The surface that this minibinder covers on its target, an ester cyclase from Oceanospirillales, is built mostly from β-strands, with a few loops alongside. Hydrophobic side chains lie across the strands, and polar and charged ones surround them. The binder, 71 residues long, lays two helices against this face.

Target sequence: MTSVNKSLVEKHIDLSWNKGKYGLLQQIVAKGFRYQTTFKDGFRDFEGYVEYVEDIRRAVPDLEVIVEEIMSEDDKVITFSTFCGSFNKPLFGMPANGKIIAFSAASVWIIHRGKIKEQTTMVDLAGLQKQLNA

Starting binder sequence: MDDDDRAAELRRELRQLLADLQEGIDEAEEDMREYRRRGDRDPRTDRRYDIFLRLYRFVEKLLRRAERAAR

This is the structural model for those sequences.
Amino acid sequence: MTSVNKSLVEKHIDLSWNKGKYGLLQQIVAKGFRYQTTFKDGFRDFEGYVEYVEDIRRAVPDLEVIVEEIMSEDDKVITFSTFCGSFNKPLFGMPANGKIIAFSAASVWIIHRGKIKEQTTMVDLAGLQKQLNA
Amino acid sequence: MDDDDRAAELRRELRQLLADLQEGIDEAEEDMREYRRRGDRDPRTDRRYDIFLRLYRFVEKLLRRAERAAR
């Protein structure tokens, strides 16, 4: 079990979601990086992932991602994270309401030769919708 | 916020992640059945199924370990 893999994933989350430093992010992502979720859209490559991150960061300009739990074994890392911020634009098909919103996501990360090769993320959309409707 | 509370919360989170991965597996299986009915192949759907199943096995192993530690 290696703390190097946990640190790499924490750096990935910070560089992408918190800072938007994609040039630095690219340096810790493996060739052929793939991002996927349970959506039917298939995989995104690195460029597609950056576009996705930017869409969310524009909708939630005060976005902060907090890693609540992190664990690793072999070549894999699991994170449980909270995304916090104010919704200025519609997101995930939900209208903007200006509220401070927090939603959860769980991700599994695969590390290959010291770089992030794959990320699978499950977003708690039901929990988010409940907060927006309150 | 003590270690027992954190451990219980982690087990709950792992169970939810397993359920989400199972849903992804089920969705991929449904897509695969549709492609087979039409005589088509979609390597992306096959890969998605394989990835989700591999992740499911990994998370299941971690949950079983956490449950054993809780007695």

Every structure and every outcome described here is a computer prediction, and none has been measured. Each mutant is made from the working design, meaning the best binder so far, and is compared with it. Mutations are always in the binder.

We begin with F58Y. The binder's Phe58, on helix 2, rests against Glu73, Lys76, Ile78 and Val108 of the target. The mutation is predicted to weaken binding, and we set it aside. The model cannot place the mutant with confidence, so there are no new contacts to read. Tyrosine adds only a hydroxyl to the ring, and one possibility is that this polar tip finds no room or partner among the surrounding side chains.

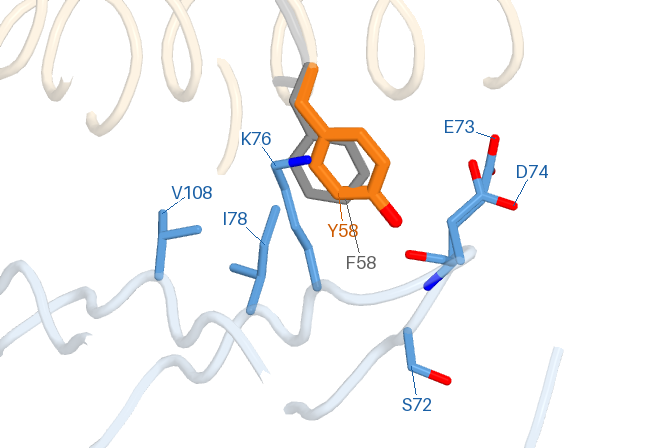
F58Y, with the mutant laid onto the earlier design's pose, near target Glu73, Lys76, Ile78 and Val108; the old side chain is gray, the new one orange and the target's residues blue. Throughout, dashed lines are the polar contacts of just the one model drawn; the text follows the consensus of the predictions, so the two can differ.

The next mutant combines R44D with F58I, both on helix 2. The binder's Arg44 only grazes target Phe43, while Phe58 has the contacts just described. This pair is less likely to bind, by the model, and is dropped. Its position on the target is again uncertain. Isoleucine is shorter than phenylalanine and may not span the same patch, although the charge reversal at 44 could also contribute.

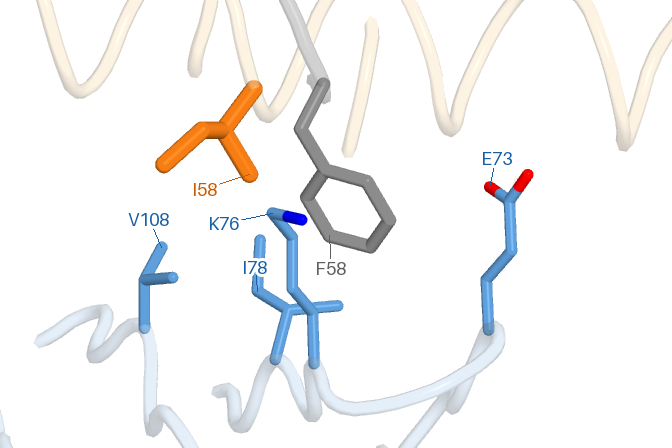
F58I beside target Glu73, Lys76, Ile78 and Val108.

L10V, L21Y and F52M together alter both helices. On helix 1, Leu10 lies against the target's Met71 and Phe80, and Leu21 against its Met122; on helix 2, Phe52 covers target Thr38, Thr120 and Met122. Predicted binding is reduced, so the starting sequence stays. No dependable arrangement of the complex emerges. Reshaping several hydrophobic contacts at once may spoil the fit, but we cannot tell which change matters.

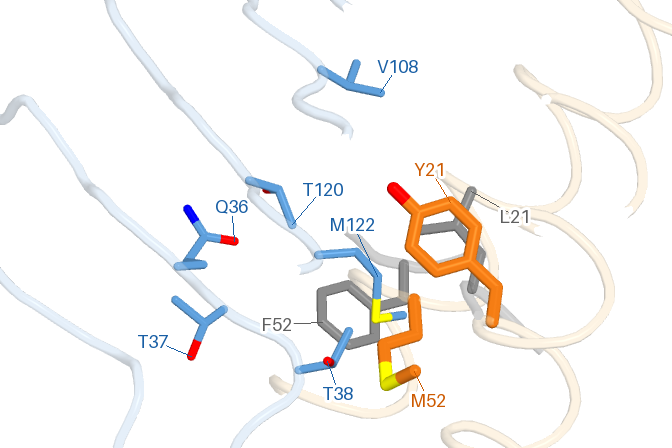
F52M and L21Y, with target Gln36, Thr38, Thr120 and Met122.

Now take E13A with L55F. The binder's Glu13, on helix 1, leans on target Phe80, and its Leu55, on helix 2, meets target Lys76, Val108 and Thr120. Predicted binding is essentially unchanged, and neither mutation is kept. Ala13 still touches Phe80, and Phe55 exchanges Lys76 for the target's Ile110, while a salt bridge from binder Asp31 to target Lys40 disappears. The larger ring seems to be accommodated, though gains and losses could be cancelling.

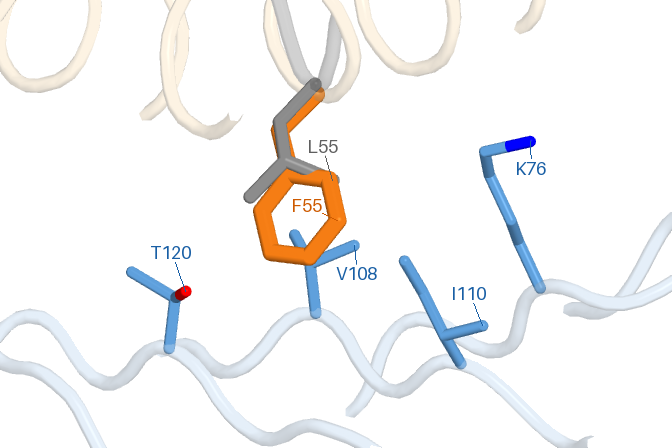
L55F among target Lys76, Val108, Ile110 and Thr120.

R47D reverses a charge on helix 2, where the binder's Arg47 sits close to another positive side chain, target Arg34. The model expects much the same binding as before, and the working design stands. Asp47 brushes the target's Phe43 and forms no salt bridge. Removing a repulsion may count for little when the side chains are long and flexible enough to avoid each other.

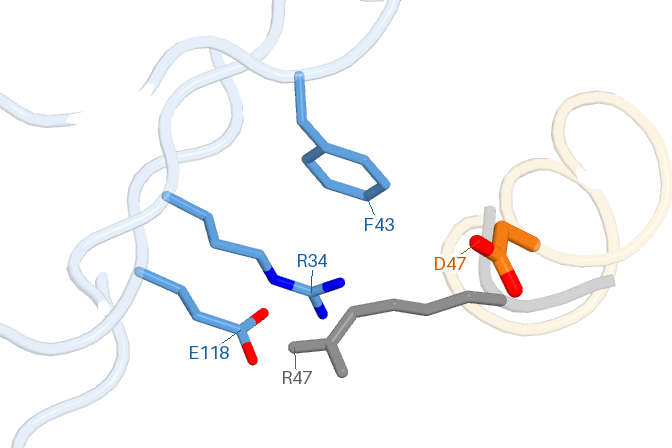
R47D near target Arg34, Phe43 and Glu118.

Another mutant carries D20E, R47N and F52Y. The binder's Asp20, on helix 1, touches target Met122; Arg47 neighbors target Arg34, and Phe52 lies over target Thr38, Thr120 and Met122. The result is expected to be a weaker binder and is discarded. The model leaves its placement unresolved. Since aspartate was tolerated at 47, suspicion falls more on the longer acid at 20 or the added hydroxyl at 52, but neither is tested alone.

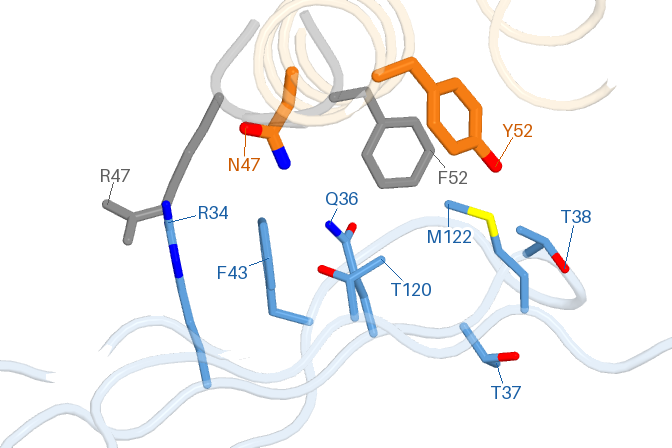
F52Y and R47N, with target Arg34, Gln36, Thr38, Thr120 and Met122.

L21A and R44L come next. The binder's Leu21 contacts target Met122, and its Arg44 has only that glancing contact with target Phe43. Together they are predicted to diminish binding, and we leave them behind. There is no trustworthy pose to inspect. Alanine gives up most of leucine's hydrophobic surface, which could matter, yet the effect of Leu44 cannot be separated from it.

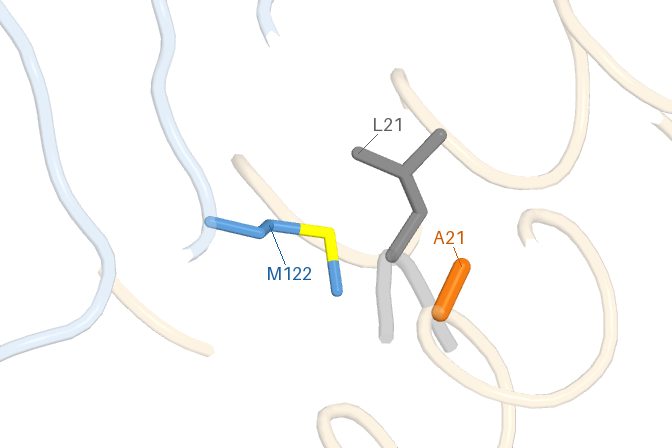
L21A next to target Met122.

I51S changes a single residue on helix 2, where the binder's Ile51 presses against target Gln36. It is predicted to strengthen binding greatly, and this mutant becomes the working design. Ser51 hydrogen-bonds to both Gln36 and Glu118 of the target. The likely explanation is that isoleucine put a bulky hydrocarbon against polar groups it could not satisfy, whereas a small hydroxyl can both donate and accept hydrogen bonds. An interface position does not always call for a hydrophobic residue.

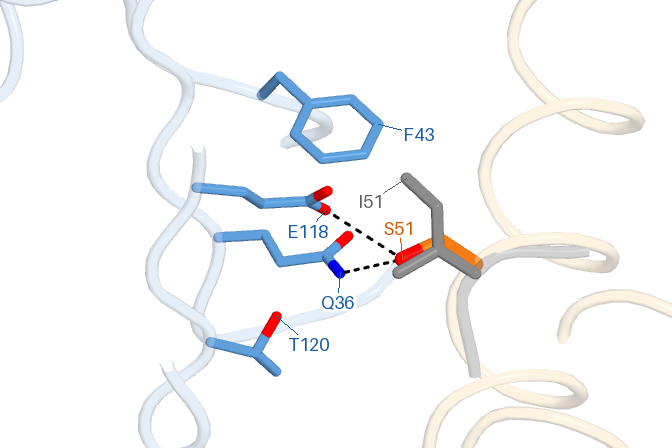
I51S with target Gln36, Phe43, Glu118 and Thr120.

With Ser51 in place, we try R65N. The binder's Arg65, toward the end of helix 2, forms a salt bridge with target Glu73. Predicted binding is sharply reduced, so arginine stays. Asn65 hardly reaches Glu73, being both shorter and uncharged. Because this is the only mutation, it gives good reason to think that the charge pair helps hold this end of the helix.

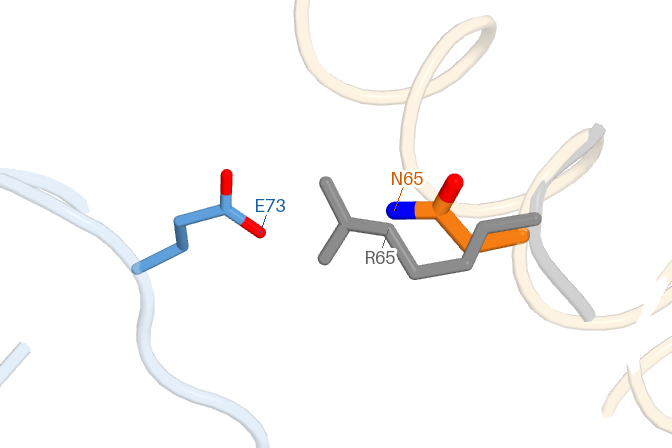
R65N opposite target Glu73.

The following mutant pairs E13L with R47D. In the working design, Glu13 lies on target Phe80, and Arg47 remains close to target Arg34. The combination is predicted to boost binding, and both mutations are carried forward. Leu13 keeps the Phe80 contact with a hydrophobic side chain, Asp47 now makes a salt bridge with Arg34, and binder Ser51 gains a contact with target Phe43. R47D made no clear difference earlier, but that was before Ser51 arrived. The gain could therefore come from the leucine, the new charge pair, or both.

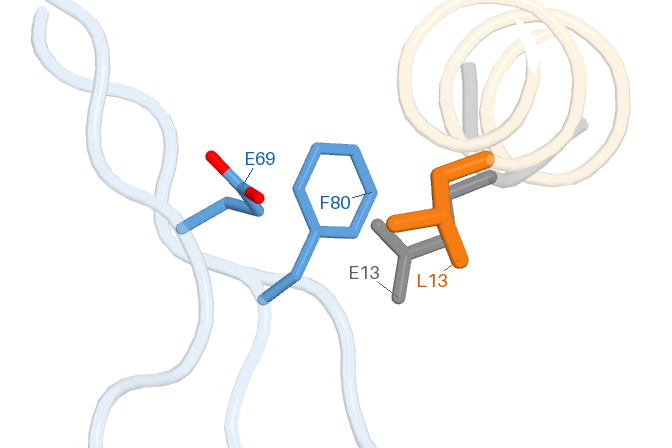
E13L beside target Glu69 and Phe80.

L17F enlarges a residue in the middle of helix 1, where the binder's Leu17 nestles against target Ile78, Phe80 and Ala106. The mutant is expected to be a weaker binder and is not adopted. Phe17 keeps those partners and also reaches the target's Ser107, Val108 and Met122, while binder Leu10 loses touch with target Glu69. The contacts do not readily explain the decline. With its present neighbors, the ring may prevent the rest of the helix from settling.

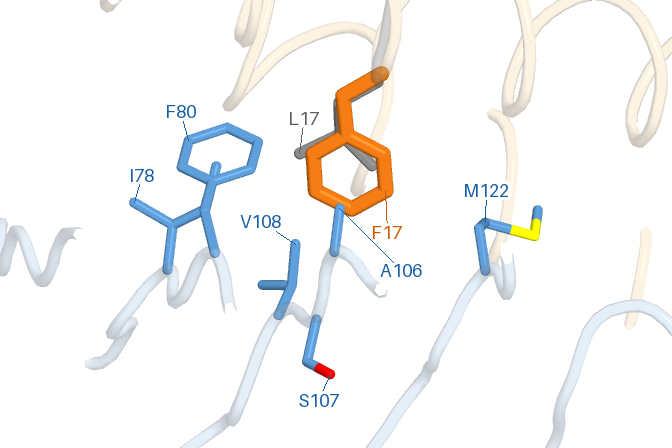
L17F among target Ile78, Phe80, Ala106, Val108 and Met122.

L13M and L14I alter adjacent residues of helix 1. Both binder leucines touch target Phe80, and Leu14 also touches target Met71. This mutant is far less likely to bind, by the model, and the working design is retained. Met13 extends to the target's Ser104, but Ile14 no longer meets Met71. On helix 2, Leu62 gains target Ile78, while Arg48, Phe52 and Leu55 lose target Gly42, Met122 and Lys76, respectively. Isoleucine branches close to the backbone and may seat the helix differently, though the methionine could share responsibility.

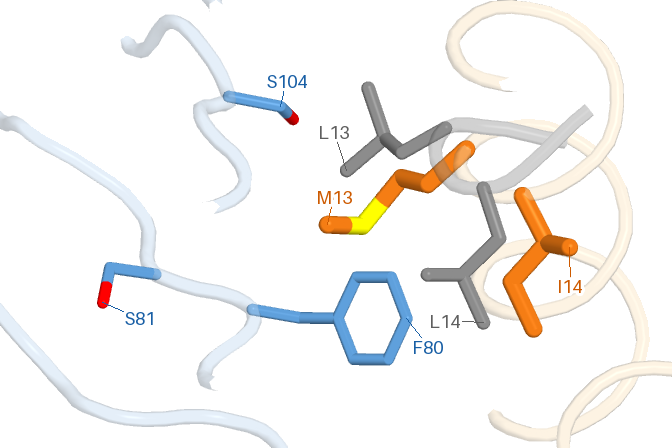
L14I and L13M, with the old binder laid onto the new pose, near target Phe80, Ser81 and Ser104.

E9R reverses the charge of the binder's Glu9, a helix 1 residue with no consistent contact with the target. Predicted binding stays about level, so we keep glutamate. Arg9 does lie against target Glu69 and forms a salt bridge with it. At the rim of an interface, such a pair may barely repay the cost of displacing water and fixing a flexible side chain.

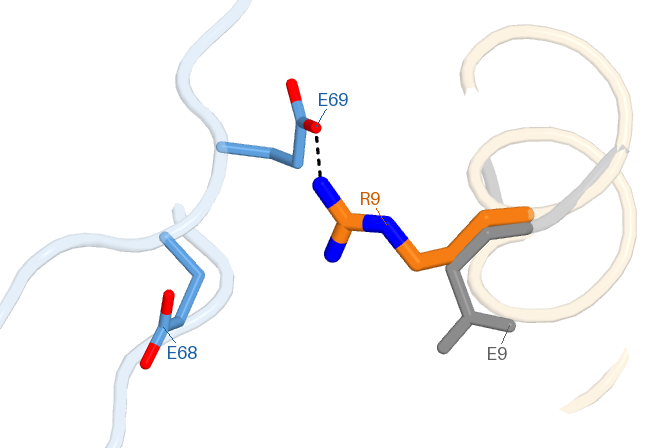
E9R near target Glu68 and Glu69.

Next, L14F, L17F and R44E are made together. The binder's Leu14 sits on target Met71 and Phe80, its Leu17 on target Ile78, Phe80 and Ala106, and its Arg44 now has no lasting partner. Predicted binding is improved, and all three enter the working design. Phe14 preserves both of leucine's contacts. Phe17 leaves Phe80 and spreads over target Thr38, Ile78, Ala106, Ser107, Val108 and Met122, while Glu44 stays clear of the target.

Nearby contacts change as well. Binder Arg12 forms a salt bridge with target Asp124, Glu9 approaches that same acid, and Leu13 reaches target Ser104. The binder's Leu21, Arg48 and Ser51 give up target Met122, Gly42 and Phe43, respectively. L17F alone was unfavorable, so its value appears to depend on context. Phe14 may help the second ring sit differently, but an effect of Glu44 cannot be excluded.

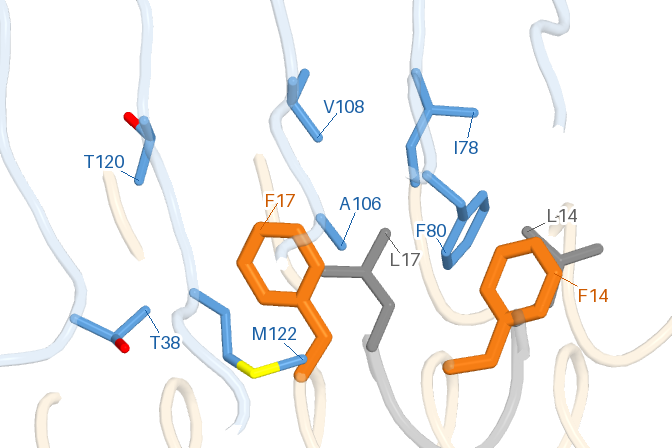
L17F and L14F with target Thr38, Ile78, Phe80, Ala106, Val108 and Met122.

On this background we combine E9R with D20I. The binder's Glu9 is now near the like-charged target Asp124, and its Asp20 hydrogen-bonds to target Thr38 while lying against Thr38 and Met122. The pair is predicted to weaken binding and is set aside. Arg9 merely skims target Glu68, and Ile20 keeps the packing without the hydrogen bond. Binder Arg6 and Phe58 gain contacts, while Leu13, Phe17 and Leu21 lose some. The missing hydrogen bond is a plausible cause, although E9R was neutral only in an earlier background.

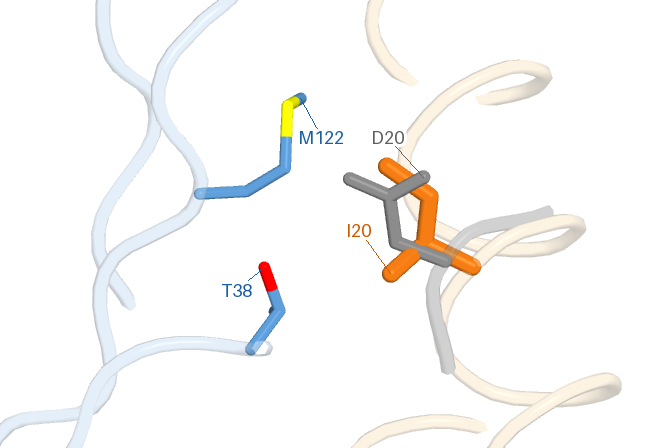
D20I against target Thr38 and Met122.

G24T adds a side chain on helix 1, where the binder's Gly24 scarcely contacts target Lys40. The mutant is expected to be a much weaker binder, so glycine remains. Thr24 presses on target Thr38 and hydrogen-bonds to its backbone, and the whole binder shifts. Its Leu21 and Arg48 gain contacts, but the Arg12 salt bridge to target Asp124 and the Leu13 contact with target Ser104 are lost. Glycine probably allows a close approach to this loop that threonine obstructs.

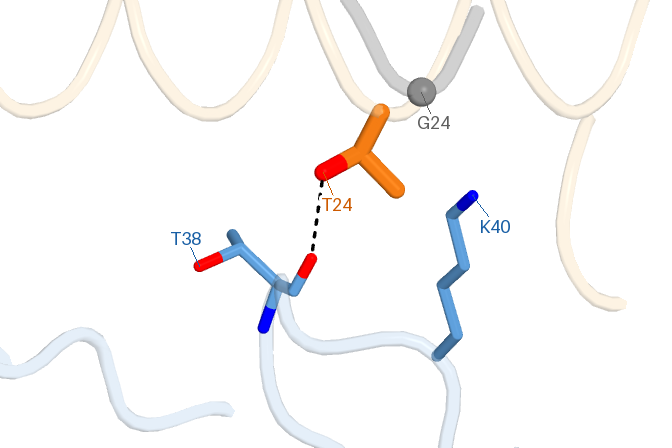
G24T beside target Thr38 and Lys40.

The best design overall carries E13L, L14F, L17F, R44E, R47D and I51S. It is predicted to bind far more strongly than the starting design, and its interface is modelled with confidence.

Final binder sequence: MDDDDRAAELRRLFRQFLADLQEGIDEAEEDMREYRRRGDRDPETDDRYDSFLRLYRFVEKLLRRAERAAR

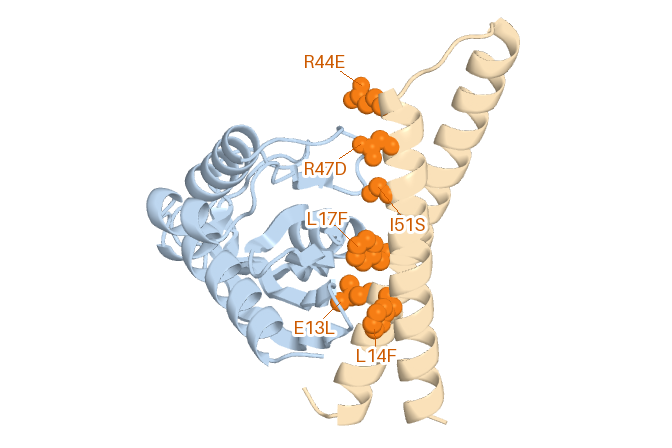
The final complex, with the target in pale blue, the binder in pale orange and the side chains that differ from the start as orange spheres.

For this target, the predictions favor hydrophobic side chains across the middle of the strands. Binder Leu10, Leu13 and Phe14 gather around target Phe80, with Phe14 also covering Met71. Phe17 spans the target's Ile78, Ala106, Val108 and Met122, and is favored only in the combination that includes Phe14 and Glu44. On helix 2, Phe52, Leu55, Phe58 and Leu62 continue the nonpolar face.

Around that center, the predictions favor matched polar chemistry. The clearest cases are a small hydroxyl at binder position 51, for target Gln36 and Glu118, and a long positive side chain at 65, for target Glu73. With less direct support, they favor aspartate at 20 and 47, facing target Thr38 and Arg34. They argue against tyrosine at 58, threonine in place of Gly24, and isoleucine at 14 together with methionine at 13. An added contact is worth having, by the model, only if the rest of the interface stays well seated.